# Minibinder substitutions at a Rhodospirillum rubrum transcription activator

The target is an effector-binding transcription activator from Rhodospirillum rubrum.

Target sequence: MPALDVRPLPAMIFASLRHIGPYGEAGETFRKITDWAVSEGVMTPETQILGLSYDDPKTTPAEILRYDACVTLKTPVALPPGMQLMALPACSWVMMTHKGPYETMGETFTKLYAALAEHPTLVPIATGAIEIYVNDPATTAPADLITELGVAVLEGADGF

Starting binder: PFISLEKLIEKYMEKSDDLDEAVENAVEEILEKLGLEDDEEYEKQFRKAFEELADRFLAKKKQ

The predicted pose of the binder on its target:
Amino acid sequence: MPALDVRPLPAMIFASLRHIGPYGEAGETFRKITDWAVSEGVMTPETQILGLSYDDPKTTPAEILRYDACVTLKTPVALPPGMQLMALPACSWVMMTHKGPYETMGETFTKLYAALAEHPTLVPIATGAIEIYVNDPATTAPADLITELGVAVLEGADGF
Amino acid sequence: PFISLEKLIEKYMEKSDDLDEAVENAVEEILEKLGLEDDEEYEKQFRKAFEELADRFLAKKKQ
């Protein structure tokens, strides 16, 4: 059984903008929210660019897939209409690094969910998965892109 | 595990006619959930954000 990377992530505050449709078409949504973040002066070296995917593209029609493009915030601020101010309490995540083109991320998610399903005590506690975009696709070759993928978990109790 | 701050303030505004009370309750809940109960700067920042969100909610209801 492969060892899973289970790590605590700190509490986060973030702005989110919903994308409905094929996940590969979220680029314009990321552009909108990052342009907003730059114009508001909220981008810092600590800012993370996140994706939240809520649906399995293998079983959900592409036109109704739900995805949130997110930018972490150092402080809570009120947002324009259409964006949501979100928070995430500190919790544990199973993380798996994806190195390569975004188009192959589904292969890494398949490995992550398979390993999680076989794990004796870890239990997913939320719908949706997190994608942390480590490097900038504008300046990074597709083979060198790094995305951290994660699912929130609890340590489940064995037996009764 | 995600918390919408807009939904949180709306919840408390539906429970109370007192805007200041609703904001105070929303601030208390978010600080507790994030482990920030003793952080005065975050308290100020969340209060300001909730006050603005509450004003927007009230403006929508007047339309």

All structures and binding effects here are computed rather than measured, and may be mistaken.

## Helices 1 and 2 beside target L85 to P89

Binder L5, in helix 1, rests against target L85 and M86 and shares a backbone hydrogen bond with L85. Would you expect L5E to help the binder engage the target?

Prediction: No, it should hinder engagement severely. The mutant finds no reliable placement on the target, probably because a charged carboxylate is costly to bury among nonpolar side chains. The starting design remains the current lead.

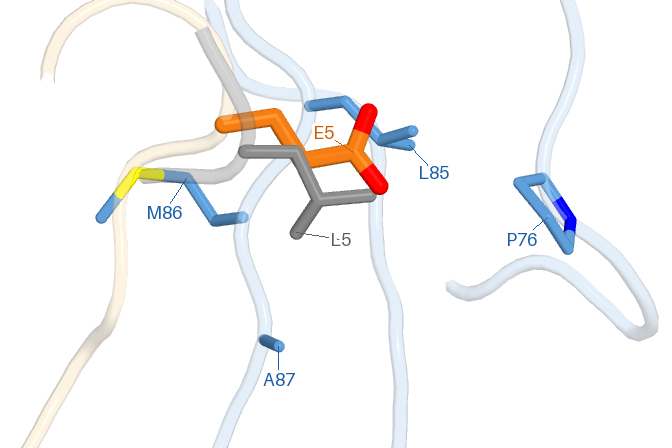
L5E near target L85, M86 and A87, with the old side chain gray, the new one orange and target residues blue. The close-ups each come from a single predicted structure, whose polar contacts are dashed; the description keeps to bonds found in a majority of the models.

Next door, binder E6 only grazes target L85. Can E6L be regarded as beneficial?

Prediction: No, it is detrimental, and is dropped. The leucine makes no lasting target contact. In helix 3, binder A49 and E52 lose target P76 and A78, while binder Y42 gains target T75. The local contacts do not explain the decline.

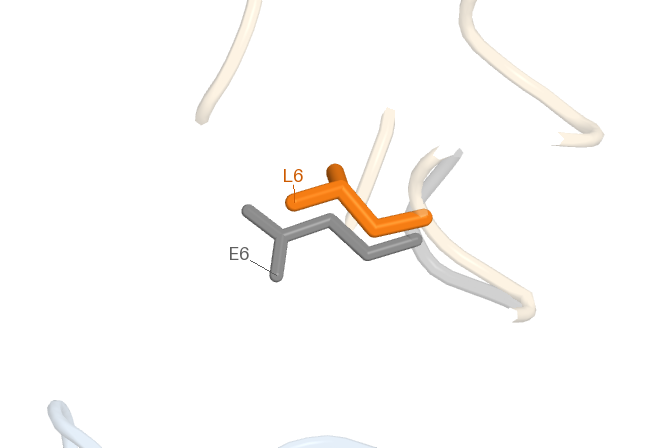
E6L, with no target residue close enough to draw.

Binder K33, in helix 2, brushes target P89. Does K33S damage the interface?

Prediction: No, binding likely holds. Serine brushes P89 just as lightly, suggesting that the lysine's length and charge contribute little. With no gain, the current lead stays.

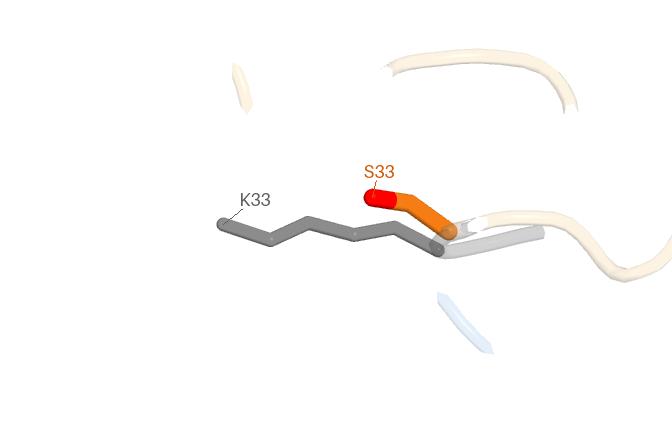
K33S, with no target residue within drawing range.

Binder L5 lies against target L85 and M86. Had the binder carried L5H, would it hold the target more firmly?

Prediction: No, far less firmly. No dependable bound arrangement emerges, and the mutant is discarded. A flat, polar imidazole seems a poor substitute for leucine on this greasy patch.

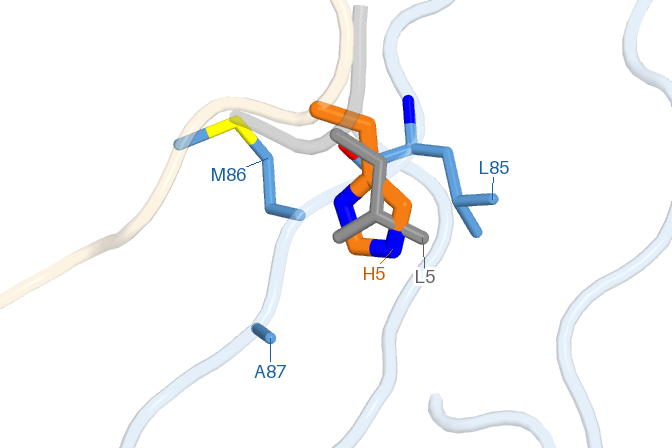
L5H beside target L85, M86 and A87.

L5I replaces the same leucine, with its contacts to target L85 and M86, by an isomer. Which way does affinity move?

Prediction: Essentially nowhere. Isoleucine keeps both contacts and the backbone hydrogen bond, presumably because it matches leucine in size and hydrophobicity. Binder P1 picks up target A152, and binder A49 leaves target P76. The current lead keeps its leucine.

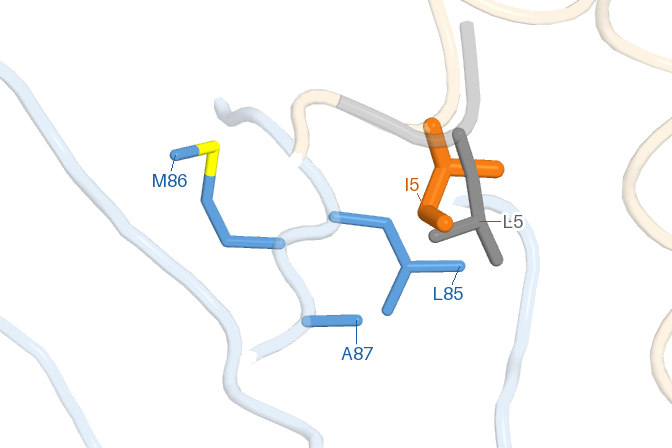
L5I beside target L85, M86 and A87.

## The target's P76 loop and neighboring surface

Binder Q45, in helix 3, sits against target T75 and P76. Is Q45Y affinity-enhancing, affinity-reducing or neutral?

Prediction: Strongly affinity-reducing, so it is not kept. Tyrosine touches P76 but not T75. Binder Y42 and F46 both lose P76, and binder L34 loses target A11. The bulky ring may pry the helix away from the loop.

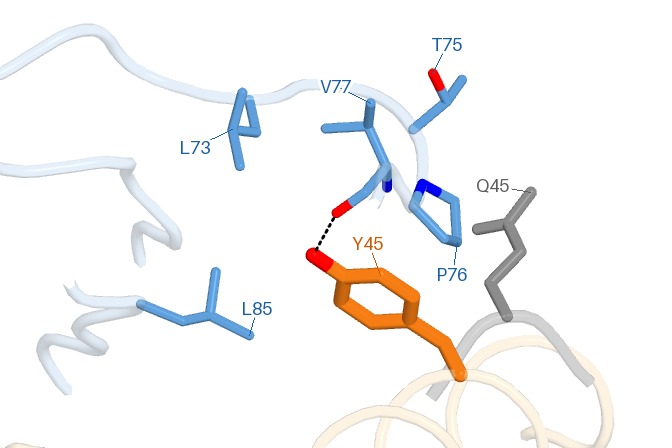
Q45Y with target T75, P76 and V77.

Binder L34, in helix 2, nestles among target A11, A87 and P89. Would you expect L34G to help engagement?

Prediction: No, it should hinder engagement greatly, and leucine stays. Glycine only skims target A11, P89 and A90. Contacts shift elsewhere too: binder K33 settles against target P89, while binder Y42 loses target P76 and its hydrogen bond to the target K74 backbone. Removing the side chain likely leaves a hydrophobic gap and may loosen the helix.

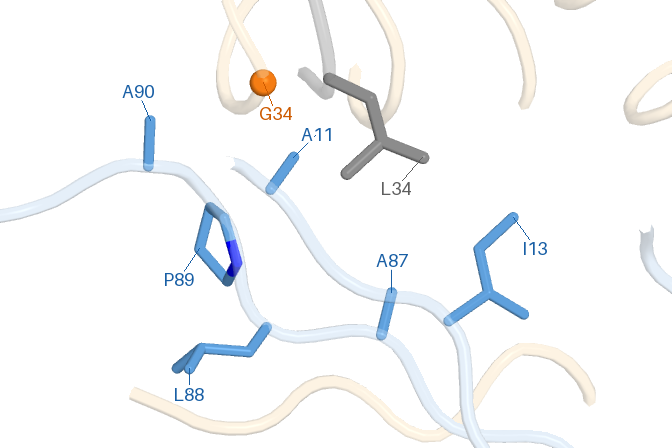
L34G among target A11, A87, P89 and A90.

Binder F46, in helix 3, contacts target I13 and P76. Can F46V be considered beneficial?

Prediction: No, it is inconsequential, and the current lead is unchanged. Valine keeps P76 but no longer reaches I13. Binder Y42 gains target T75 and loses its hydrogen bond to target K74, among other shifts. A smaller hydrophobic side chain appears sufficient here.

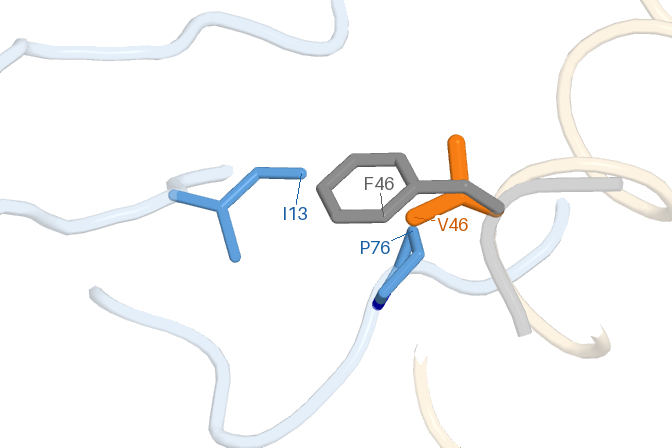
F46V facing target I13 and P76.

## The binder's N-terminal segment and the target strands

Binder L5 meets target L85 and M86 with a branched aliphatic side chain. Does L5Y damage the interface?

Prediction: Yes, binding likely suffers badly, and the mutant is set aside. Tyrosine retains both contacts and the backbone hydrogen bond, and even adds target A87, while binder E52 loses target A78. These contacts hardly explain so large a drop; the ring may be too bulky or its hydroxyl poorly accommodated.

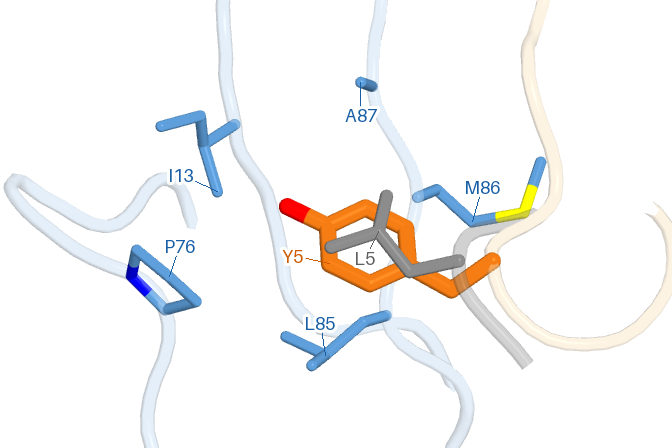
L5Y with target I13, P76, L85, M86 and A87.

Binder F2, in the N-terminal loop, leans on target F14, L52 and L88. With F2K, would the binder hold on more firmly?

Prediction: Yes, more firmly, and this mutant becomes the current lead. Lysine lies along target F14, L52, Y54 and M86, hydrogen-bonds to Y54 and forms a salt bridge with target D68, although it also approaches the positively charged target R18. Binder A49 gains target V77, and binder P1 loses target L88. Lysine's hydrocarbon stem probably preserves nonpolar packing while its amine reaches partners that phenylalanine cannot use.

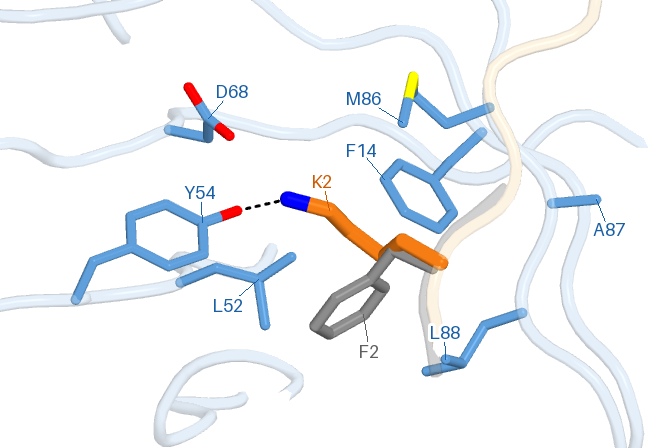
F2K with target F14, L52, Y54, D68 and M86.

In the current lead, binder E6 touches target Q84. Which direction does affinity take with E6N?

Prediction: Downward, so glutamate stays. Asparagine keeps Q84 and adds a hydrogen bond to the target L85 backbone, and binder K2 is no longer near target R18. None of this explains the loss. Since leucine also fares worse here, glutamate's negative charge may be stabilizing the start of helix 1.

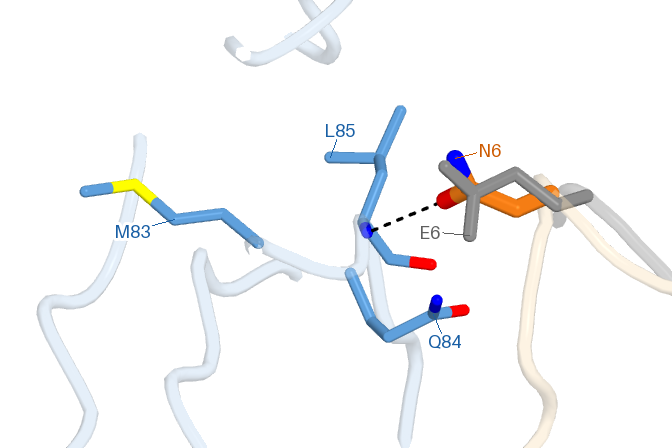
E6N near target M83, Q84 and L85.

Binder L5 still contacts target L85 and M86, with its backbone bonded to L85. How would you classify L5P: affinity-enhancing, affinity-reducing or neutral?

Prediction: Sharply affinity-reducing, and it is not carried forward. Proline touches L85 but loses M86 and the hydrogen bond, consistent with its lack of a backbone NH. Binder E6, L34 and A49 also lose target Q84, P89 and P76, respectively.

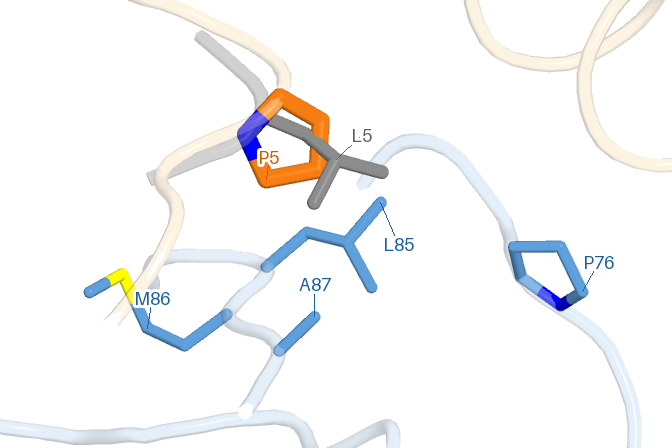
L5P with target L85, M86 and A87.

L5K puts a positive charge where binder L5 meets target L85 and M86. Should it help engagement?

Prediction: No, it should be a major hindrance, and the current lead stands. The mutant has no convincing bound position. As with glutamate, the likely trouble is a charge forced into nonpolar surroundings.

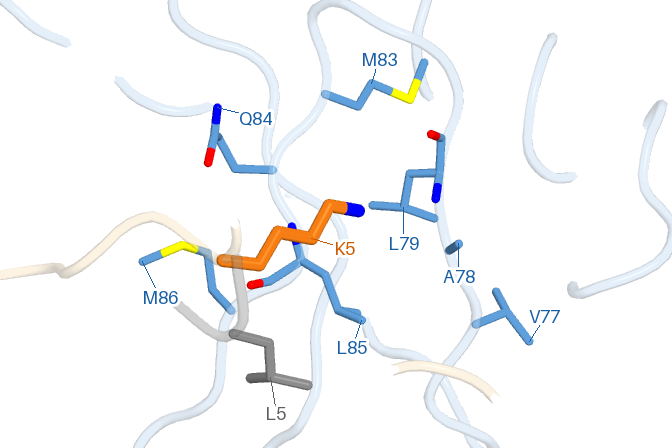
L5K laid onto the earlier design's pose, near target Q84, L85 and M86.

Binder S4, in the loop just before helix 1, touches target M86. Can S4N be counted as beneficial?

Prediction: Yes, it is beneficial, and it joins F2K in the current lead. Asparagine likewise touches M86. Binder K2 moves away from target F14 and R18, and binder E6 leaves target Q84. Less repulsion from R18 might help, but E6N removes that same encounter and fares worse, so the cause is uncertain.

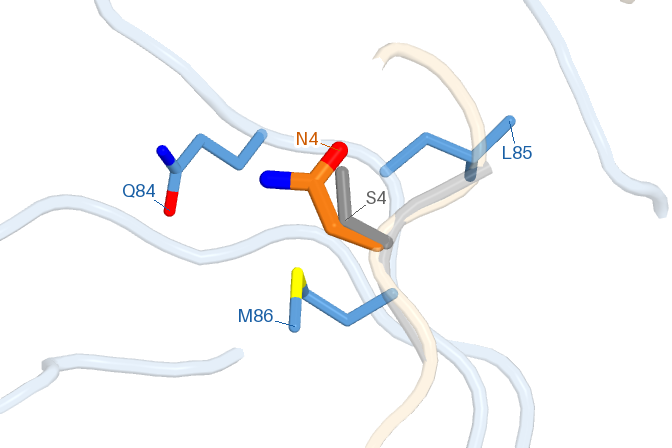
S4N beside target Q84, L85 and M86.

## Positions along helices 2 and 1

Binder N25, in helix 2, has no persistent contact with the target. Does N25F harm the interface?

Prediction: No, binding likely holds. Phenylalanine makes no persistent contact either, so its extra hydrophobic surface seems to have nothing on the target to cover. The current lead retains asparagine.

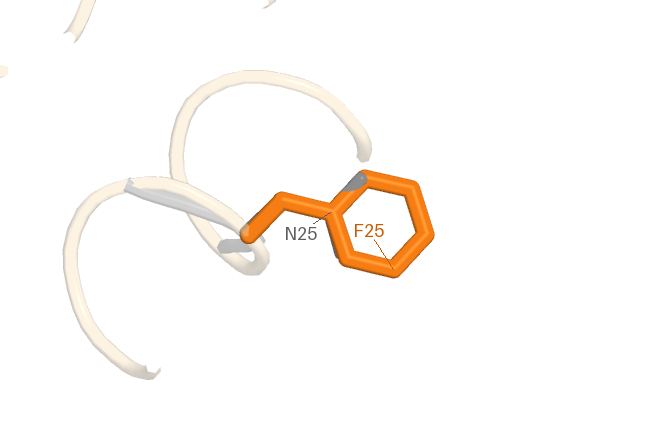
N25F, with no target residue near enough to show.

Binder L34 occupies the space beside target A11, A87 and P89. Would L34Y give a firmer hold?

Prediction: No, a much weaker one, and it is dropped. The mutant cannot be placed on the target with confidence. Together with glycine, this suggests a snug site that needs filling but cannot take a large, polar-tipped ring.

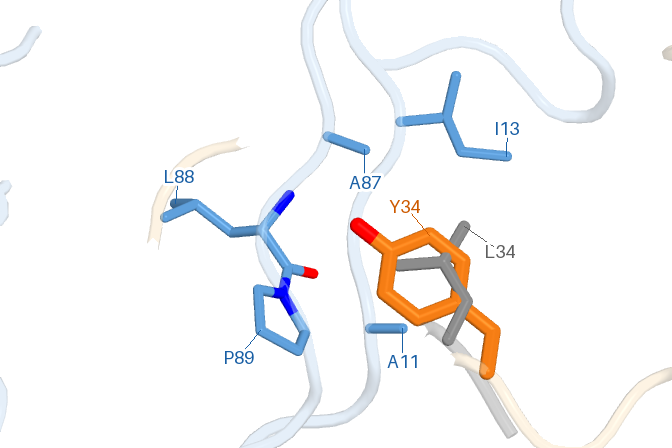
L34Y among target A11, A87 and P89.

In the current lead, which carries F2K and S4N, binder E6 lightly touches target L85. Where does affinity go with E6L in this background?

Prediction: Steeply downward, and the current lead stays. Leucine merely grazes target Q84. Such faint contacts cannot account for the drop, which again hints at a role for glutamate's charge within the binder.

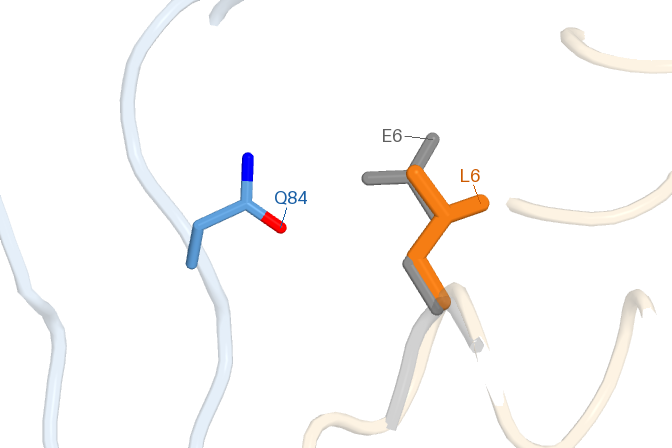
E6L near target Q84.

## What this target wants from a binder

The best design overall carries F2K and S4N. It is predicted to bind better than the starting design, with a confidently modelled interface.

Final binder: PKINLEKLIEKYMEKSDDLDEAVENAVEEILEKLGLEDDEEYEKQFRKAFEELADRFLAKKKQ

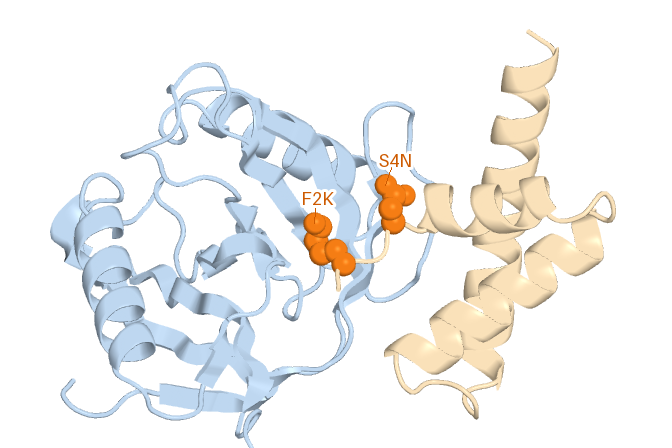
The final complex, with the target pale blue, the binder pale orange and side chains that differ from the start as orange spheres.

The predictions favor an N-terminal segment that follows the target strand, with binder I3 and L5 making backbone hydrogen bonds to target A87 and L85. Binder position 5 needs a medium-sized aliphatic side chain, leucine or isoleucine; charges, histidine, tyrosine and proline all fare far worse. Binder position 34 favors leucine against target A11, A87 and P89, over both glycine and tyrosine.

At binder position 2, the models prefer lysine to phenylalanine. In the final design it lies along target L52, Y54, M86 and L88 and hydrogen-bonds to Y54, though the earlier salt bridge to D68 is not evident. Asparagine is favored at binder position 4 and glutamate at 6, for reasons the contacts leave open.

Helix 3 covers the target's P76 loop. Here the predictions favor glutamine over tyrosine at binder position 45 and accept phenylalanine or valine at 46. Binder Y42 and R56 hydrogen-bond to the backbone of target K74 and L79, but their importance is untested. The substitutions at binder positions 25 and 33 make little computed difference. Throughout, the predictions favor side chains that fit their site, and an added contact alone does not ensure improvement.